# Editing a minibinder against a heavy metal transport protein

The site poses a problem of mixed chemistry: charged, polar and nonpolar groups lie side by side across a helix, a loop and a strand, and a binder has to accommodate them all at once. The target is a heavy metal transport/detoxification superfamily protein from fabids, possibly just one domain of it. Every structure and effect described here is predicted, and none rests on a binding measurement.

Target sequence: MRQRIVIEISAHCERCRTKAMKVAAVADGVRSVAFEGKDKTQLVIIGEGVDAANLTRSLRKKLKYAGIVSVGQSVE

Starting minibinder, 72 residues: SNESERSLSPAEEEEYARLFRDFQRKLKDFMENEKKGNKKKEEEIDKLLEKFQESSPEEQIDIMKEIIKVLD

Predicted structure:
């Protein structure tokens, strides 16, 4: 079952975005990671079996703010 | 299908999936061993990841290959 997870993050520096990328890229079930928005503050995860709550908690250890915007299934 | 499929051929999509899996595995191993520190390699990976997040899926294929090579 393919998931689409969107997490809003406080990534106002290159180092912060790189840390977020590393956390997301190594999470179990993640198949792609993208940053969206002009300021690249929305982390978009496509995957299967991803624990969105745990991923968000891991992000908050590295970032000032991380919060789930949506958790859904990819249609089709 | 996702819109990203529009910019990749079916063969490229398969390659992307393979590379992402390899990249993920190697990056996880590196981060688990990072406490001993290879700061120069880490900085090199960080620059490639910054480039990755600004790149199209097609360009990301080449960047993942480069990251995997660095992490050998």
């Amino acid at each position: 079952m393919r998931q689409r997870i969107v997490i809003e993050i406080s990534a106002h520096c290159e180092r912060c975005r790189t840390k977020a990328m590393k956390v997301a890229a190594v999470a179990d079930g993640v198949r792609s990671v993208a940053f969206e928005g002009k300021d690249k503050t929305q982390l978009v995860i496509i995957g299967e079996g991803v624990d969105a709550a745990n991923l968000t908690r891991s992000l908050r250890k590295k970032l000032k703010y991380a919060g789930i915007v949506s958790v859904g299934q990819s249609v089709e | 299908s996702n819109e990203s499929e529009r910019s990749l051929s079916p063969a490229e999509e398969e390659e992307y999936a393979r590379l992402f899996r390899d990249f993920q595995r190697k990056l996880k191993d590196f981060m688990e061993n990072e406490k001993k520190g290879n700061k120069k390699k880490e900085e090199e990976i960080d620059k490639l990841l910054e480039k990755f997040q600004e790149s199209s899926p097609e360009e990301q294929i080449d960047i993942m290959k480069e990251i995997i090579k660095v992490l050998d």

Two binder helices form the interface. The first lies along target Lys22 and the stretch from Ala25 to Ser32, while the second faces target Glu14, Arg17, Thr18, Met21, Lys22 and Phe35. Each step edits the best binder so far, called the incumbent.

## Step 1: Y16F

Binder Tyr16, in the first helix, has no lasting contact with the target. According to the prediction, the Y16F variant binds about as well as the incumbent. Phe16 only grazes target Arg31, so the lost hydroxyl seems to matter little. The edit is not kept.

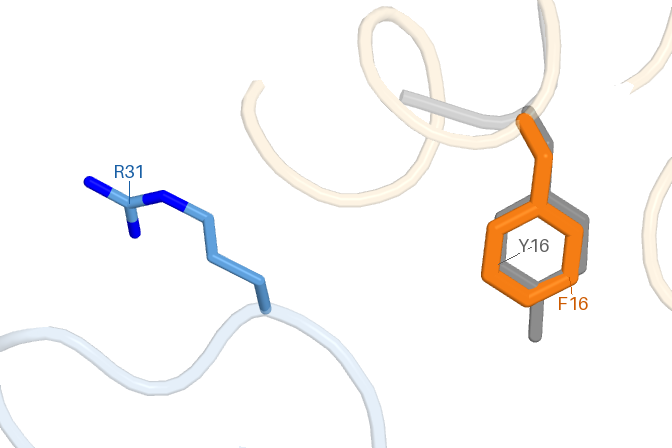
Y16F near target Arg31, with the old side chain gray, the new one orange and target residues blue. The close-ups each come from a single predicted structure, whose polar contacts are dashed; the discussion ignores those that don't recur across predictions.

## Step 2: K28F, E50H and Q53E

In the first helix, binder Lys28 rests against target Val26. In the second, Glu50 touches the like-charged target Glu14, and Gln53 lies against target Arg17 and Phe35. The modeled complex suggests that the three edits together leave binding essentially unchanged.

Phe28 still meets target Val26, His50 hydrogen-bonds to target Glu14, and Glu53 adds target Met21. Binder Tyr16 also reaches target Ser32, while binder Leu49 loses target Thr18. Gains and losses may cancel, but the edits cannot be judged separately. None is kept.

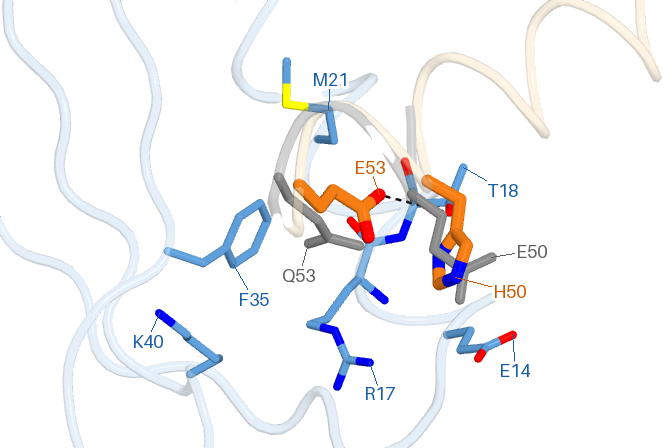
Q53E and E50H with target Glu14, Arg17, Thr18, Met21, Phe35 and Lys40.

## Step 3: L27E

Binder Leu27, in the first helix, sits against target Val26. The predicted interface for L27E is far worse than the incumbent's. The variant has no reliable placement on the target, probably because a carboxylate gives up water there and finds no polar partner in valine. Leu27 stays.

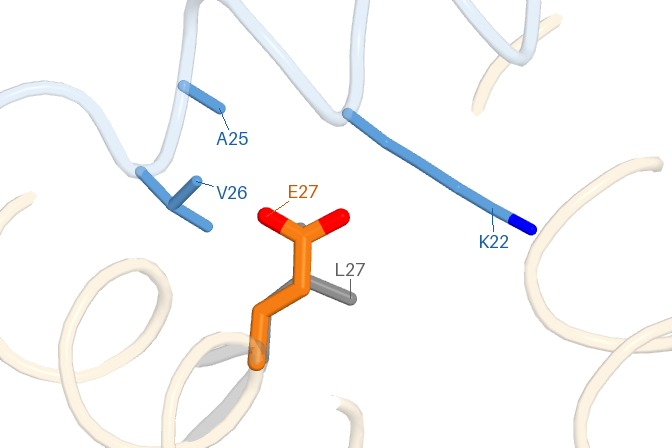
L27E laid onto the earlier design's pose, with target Lys22, Ala25 and Val26.

## Step 4: E42Q

Binder Glu42, in the second helix, forms a salt bridge with target Lys22. The predicted outcome for E42Q is little change in affinity. The neutral amide just brushes the lysine. This bridge appears dispensable, perhaps because binder Asp46 also pairs with target Lys22. Glu42 stays.

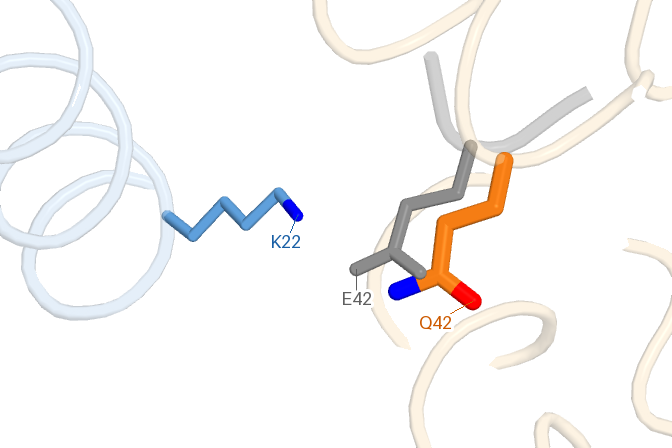
E42Q beside target Lys22.

## Step 5: F20E

Binder Phe20, in the first helix, covers target Val30, Arg31 and Ser32. According to the prediction, the F20E variant binds far worse than the incumbent. No trustworthy complex emerges. Even with an arginine nearby, a charge seems a poor substitute for the ring's broad nonpolar surface. The edit is dropped.

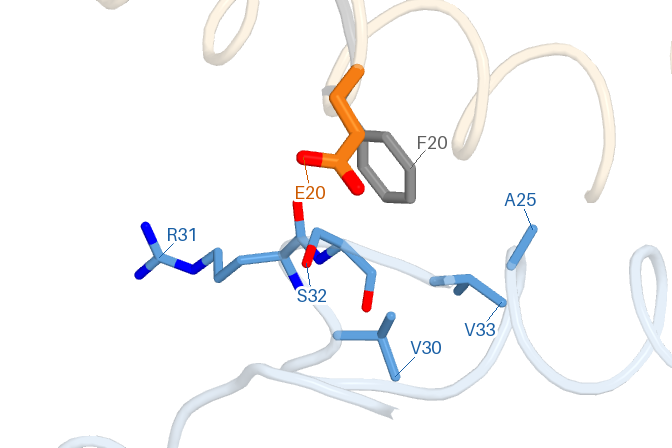
F20E laid onto the earlier design's pose, with target Ala25, Val30, Arg31, Ser32 and Val33.

## Step 6: E50M

Binder Glu50 holds its negative charge against target Glu14. The modeled complex suggests that E50M makes no real difference to binding. Met50 keeps the contact without the like charge, which implies that the repulsion costs little, perhaps because water screens it. The incumbent stands.

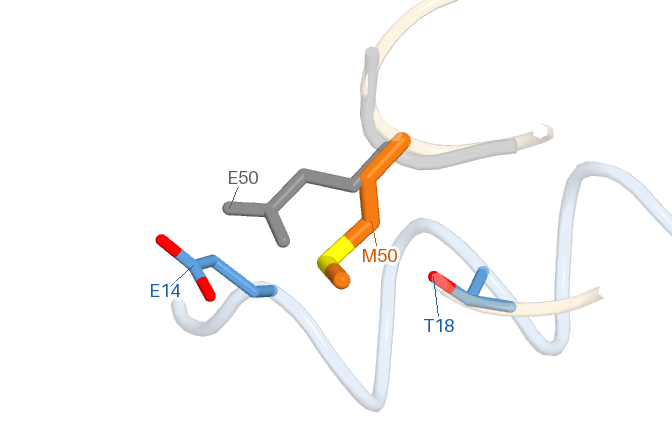
E50M with target Glu14 and Thr18.

## Step 7: Q53M

Binder Gln53 lies against target Arg17 and Phe35. The computed interface for Q53M is better than the incumbent's. Met53 keeps both neighbors and adds target Met21, although binder Gln24 loses its packing against target Ala25.

Glu53 also reaches target Met21 in step 2, with no net benefit in that combination. The likely advantage of methionine is therefore its chemistry: a flexible, nonpolar chain between an aromatic ring and another methionine. Q53M is carried forward.

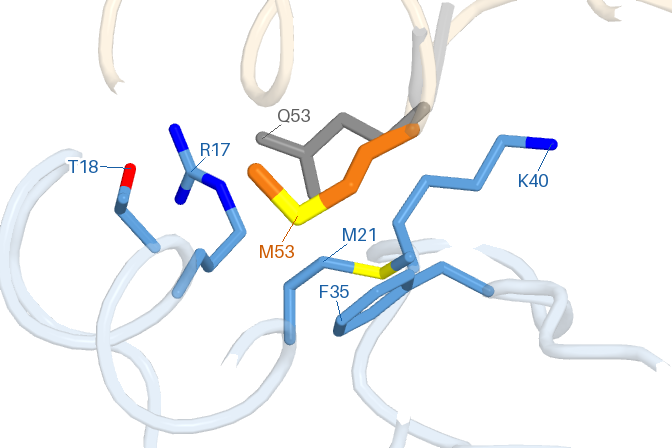
Q53M with target Arg17, Thr18, Met21, Phe35 and Lys40.

## Step 8: F20N

Binder Phe20 spans target Val30 to Ser32. For F20N, the predicted outcome is a large loss of affinity. The binder's position becomes uncertain. Asparagine is neutral, so charge alone cannot explain the glutamate result, and the missing ring is the likelier common cause. The edit is dropped.

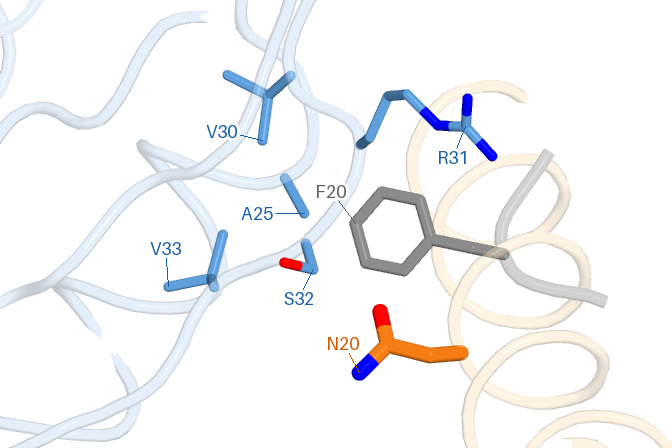
F20N with target Ala25, Val30, Arg31, Ser32 and Val33.

## Step 9: S1A

Binder Ser1, in the N-terminal loop, makes no steady contact with the target. According to the prediction, the S1A variant binds worse than the incumbent. Ala1 makes none either, so the contacts do not explain the loss. Ser1 stays.

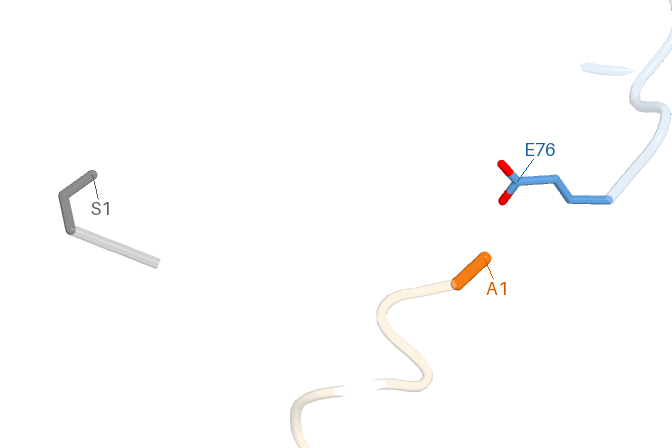
S1A and target Glu76, with the old binder laid onto the new pose.

## Step 10: F20W

Binder Phe20 rests on target Val30, Arg31 and Ser32. The modeled complex suggests that F20W tightens binding. Trp20 contacts target Met21, Ala25, Arg31 and Val33, and hydrogen-bonds to the backbone of target Val30.

The larger indole bridges the target's helix and strand, and its NH offers a donor that phenylalanine lacks. Both features plausibly contribute. F20W joins Q53M in the incumbent.

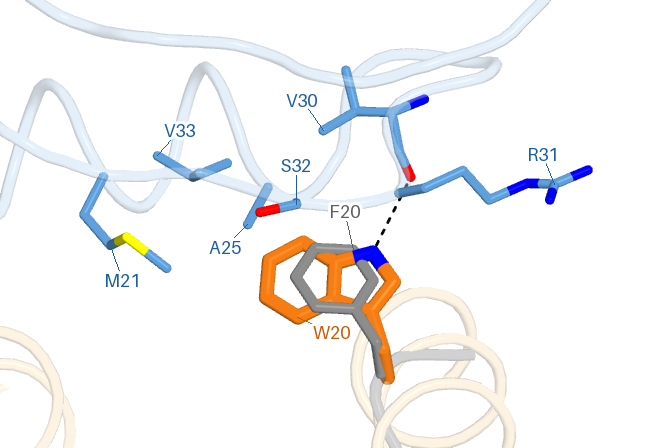
F20W with target Met21, Ala25, Val30, Arg31, Ser32 and Val33.

## Step 11: E3T

Binder Glu3, in the N-terminal loop, has no persistent partner on the target. The predicted interface for E3T is about equal to the incumbent's. Thr3 skims target Glu36, apparently too lightly to matter. The edit is not kept.

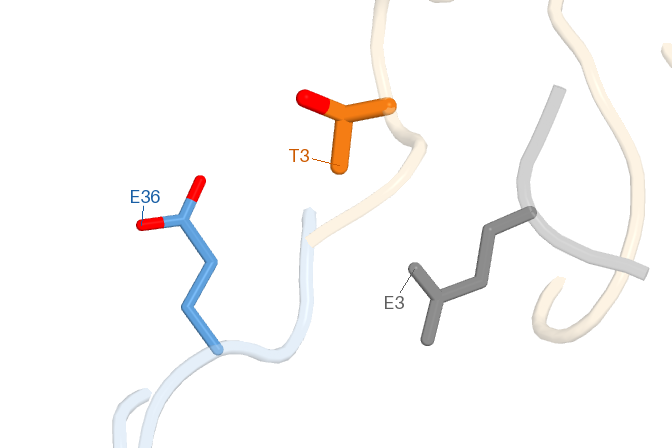
E3T and target Glu36, with the old binder laid onto the new pose.

## Step 12: E50L

Binder Glu50 remains close to the like-charged target Glu14. The predicted outcome for E50L is roughly unchanged affinity. Leu50 touches target Glu14 and Thr18, and binder Glu54 no longer sits near target Glu14, but binder Leu49 loses target Thr18. As with methionine, nonpolar contact along this polar edge seems to earn little. The incumbent stands.

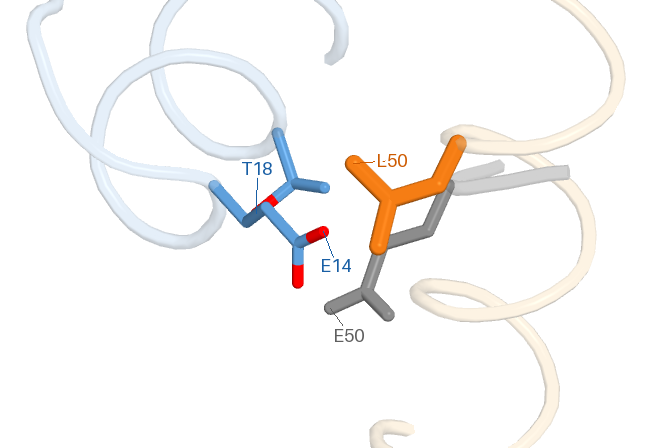
E50L with target Glu14 and Thr18.

## Step 13: W20E

Binder Trp20 touches target Met21, Ala25, Arg31 and Val33 and hydrogen-bonds to the target's Val30 backbone. According to the prediction, the W20E variant binds far worse than the incumbent. No dependable binding mode is found. Glutamate can neither cover this patch nor donate the hydrogen bond, which fits the apparent need for a large ring. Trp20 stays.

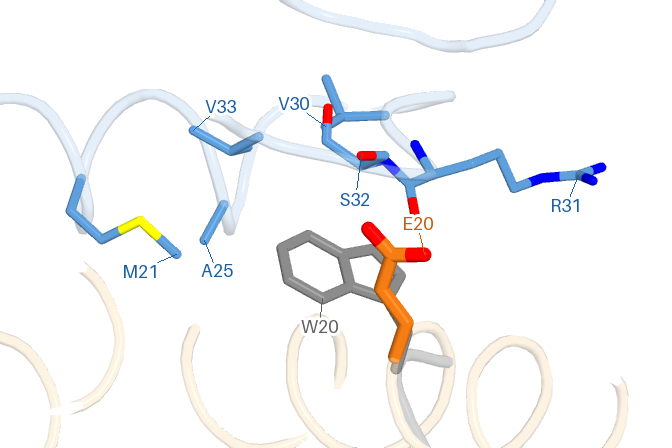
W20E laid onto the earlier design's pose, with target Met21, Ala25, Val30, Arg31, Ser32 and Val33.

## Step 14: M31W

Binder Met31, in the first helix, leans on target Lys22 and Val26. The modeled complex suggests that M31W loosens binding. Trp31 reaches only the same two residues, and binder Leu49 loses target Thr18. The rigid ring may disturb the fit without finding new surface to cover. The edit is dropped.

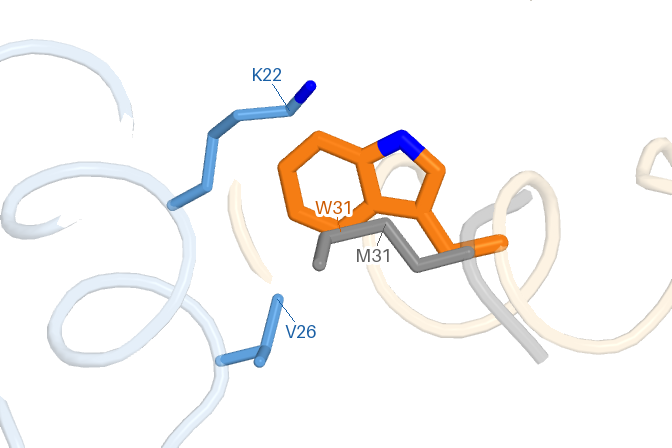
M31W with target Lys22 and Val26.

## Step 15: E5P, E13R and E50Q

Binder Glu5, in the N-terminal loop, and Glu13, in the first helix, have no stable target contacts, while Glu50 lies near target Glu14. The computed interface for the three edits together is better than the incumbent's.

Pro5 and Arg13 make no steady contacts either, Gln50 rests against target Glu14, and binder Leu49 loses target Thr18. Removing the like charge is unlikely to be the whole explanation, since methionine and leucine do that without benefit. A stiffer loop or a less negative binder might help, but no edit can be singled out. All three are carried forward.

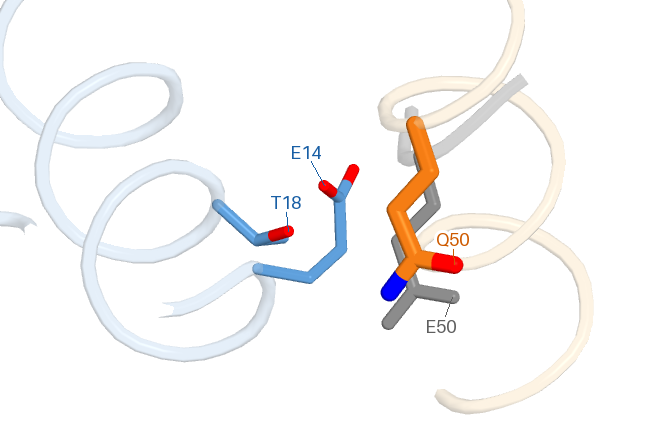
E50Q with target Glu14 and Thr18.

## Step 16: M53F

Binder Met53 now nestles among target Arg17, Thr18, Met21 and Phe35. For M53F, the predicted outcome is a large loss of affinity.

Phe53 retains only target Arg17 and Phe35, and binder Trp20 also loses target Met21. New contacts from binder Trp20 to the target's Arg31 backbone and from binder Leu49 to target Thr18 do not compensate. Being nonpolar is apparently not enough, and the stiff ring probably cannot follow a contour that methionine can. Met53 stays.

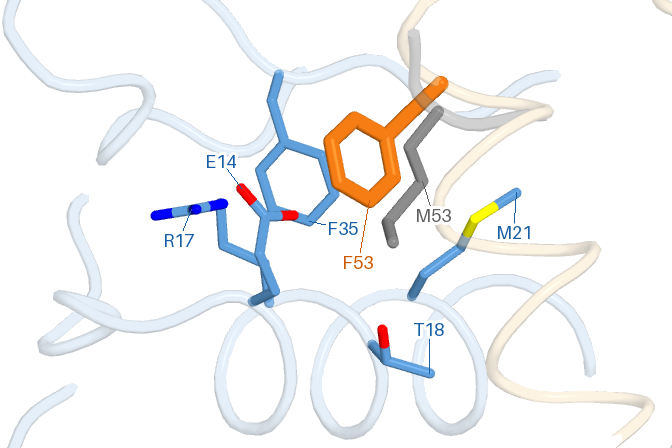
M53F with target Glu14, Arg17, Thr18, Met21 and Phe35.

## Step 17: D22E

Binder Asp22, in the first helix, does not steadily touch the target. According to the prediction, the D22E variant binds much like the incumbent. Glu22 also stays clear, although binder Leu49 regains target Thr18. Lengthening an acid away from the interface seems immaterial, and the edit is not kept.

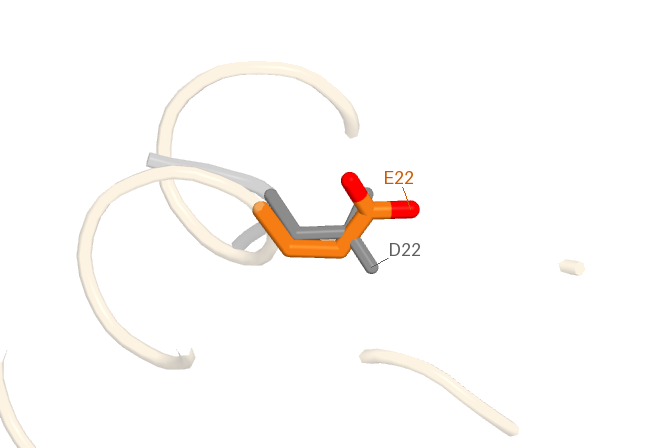
D22E, with no target residue close enough to be drawn.

## Step 18: E3T

Binder Glu3, still without a lasting target contact, is edited again in the newer incumbent. The modeled complex suggests that E3T leaves binding about the same. Thr3 finds no steady partner, consistent with a position outside the interface. Glu3 stays.

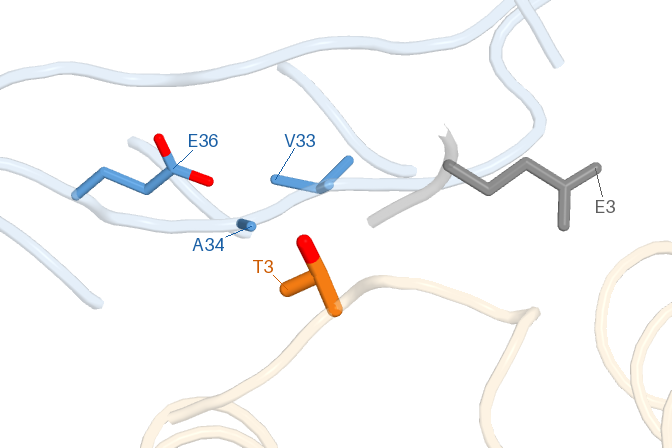
E3T and target Val33, Ala34 and Glu36, with the old binder laid onto the new pose.

## The final design

The best design comes from step 15 and carries E5P, E13R, F20W, E50Q and Q53M. Its interface is confidently modeled, and it is predicted to bind far better than the starting design.

Final sequence: SNESPRSLSPAEREEYARLWRDFQRKLKDFMENEKKGNKKKEEEIDKLLQKFMESSPEEQIDIMKEIIKVLD

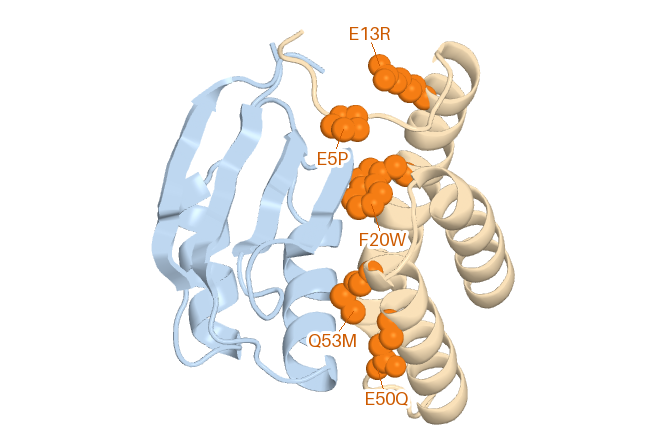
The whole final complex, with the target pale blue, the binder pale orange and the side chains that differ from the start as orange spheres.

## What this target wants from a binder

The predictions favor a large aromatic at binder position 20, with tryptophan the best tried, spanning target Met21, Ala25 and Val30 to Val33 and hydrogen-bonding to the Val30 backbone. They favor flexible methionine at position 53, among target Arg17, Thr18, Met21 and Phe35. Binder Leu27 against target Val26 and binder Met31 against target Lys22 are both preferred to the one alternative tried at each.

Other modeled contacts go untested: binder Phe23 with target Ala25, binder Gln24 with the target backbone at Ala25 and Ala27, and binder Leu49 and Phe52 with target Lys22 and Met21, respectively. The charged rim includes salt bridges from binder Glu42 and Asp46 to target Lys22 and from binder Lys28 to target Asp28. Where tested it looks tolerant, with position 42 accepting glutamine and position 50 accepting several kinds of side chain.

The predictions argue against glutamate or asparagine at position 20, glutamate at 27, tryptophan at 31 and phenylalanine at 53, and, for reasons the contacts leave open, alanine at 1. They favor added bulk where it reaches new target surface, and flexible nonpolar chains where a ring does not.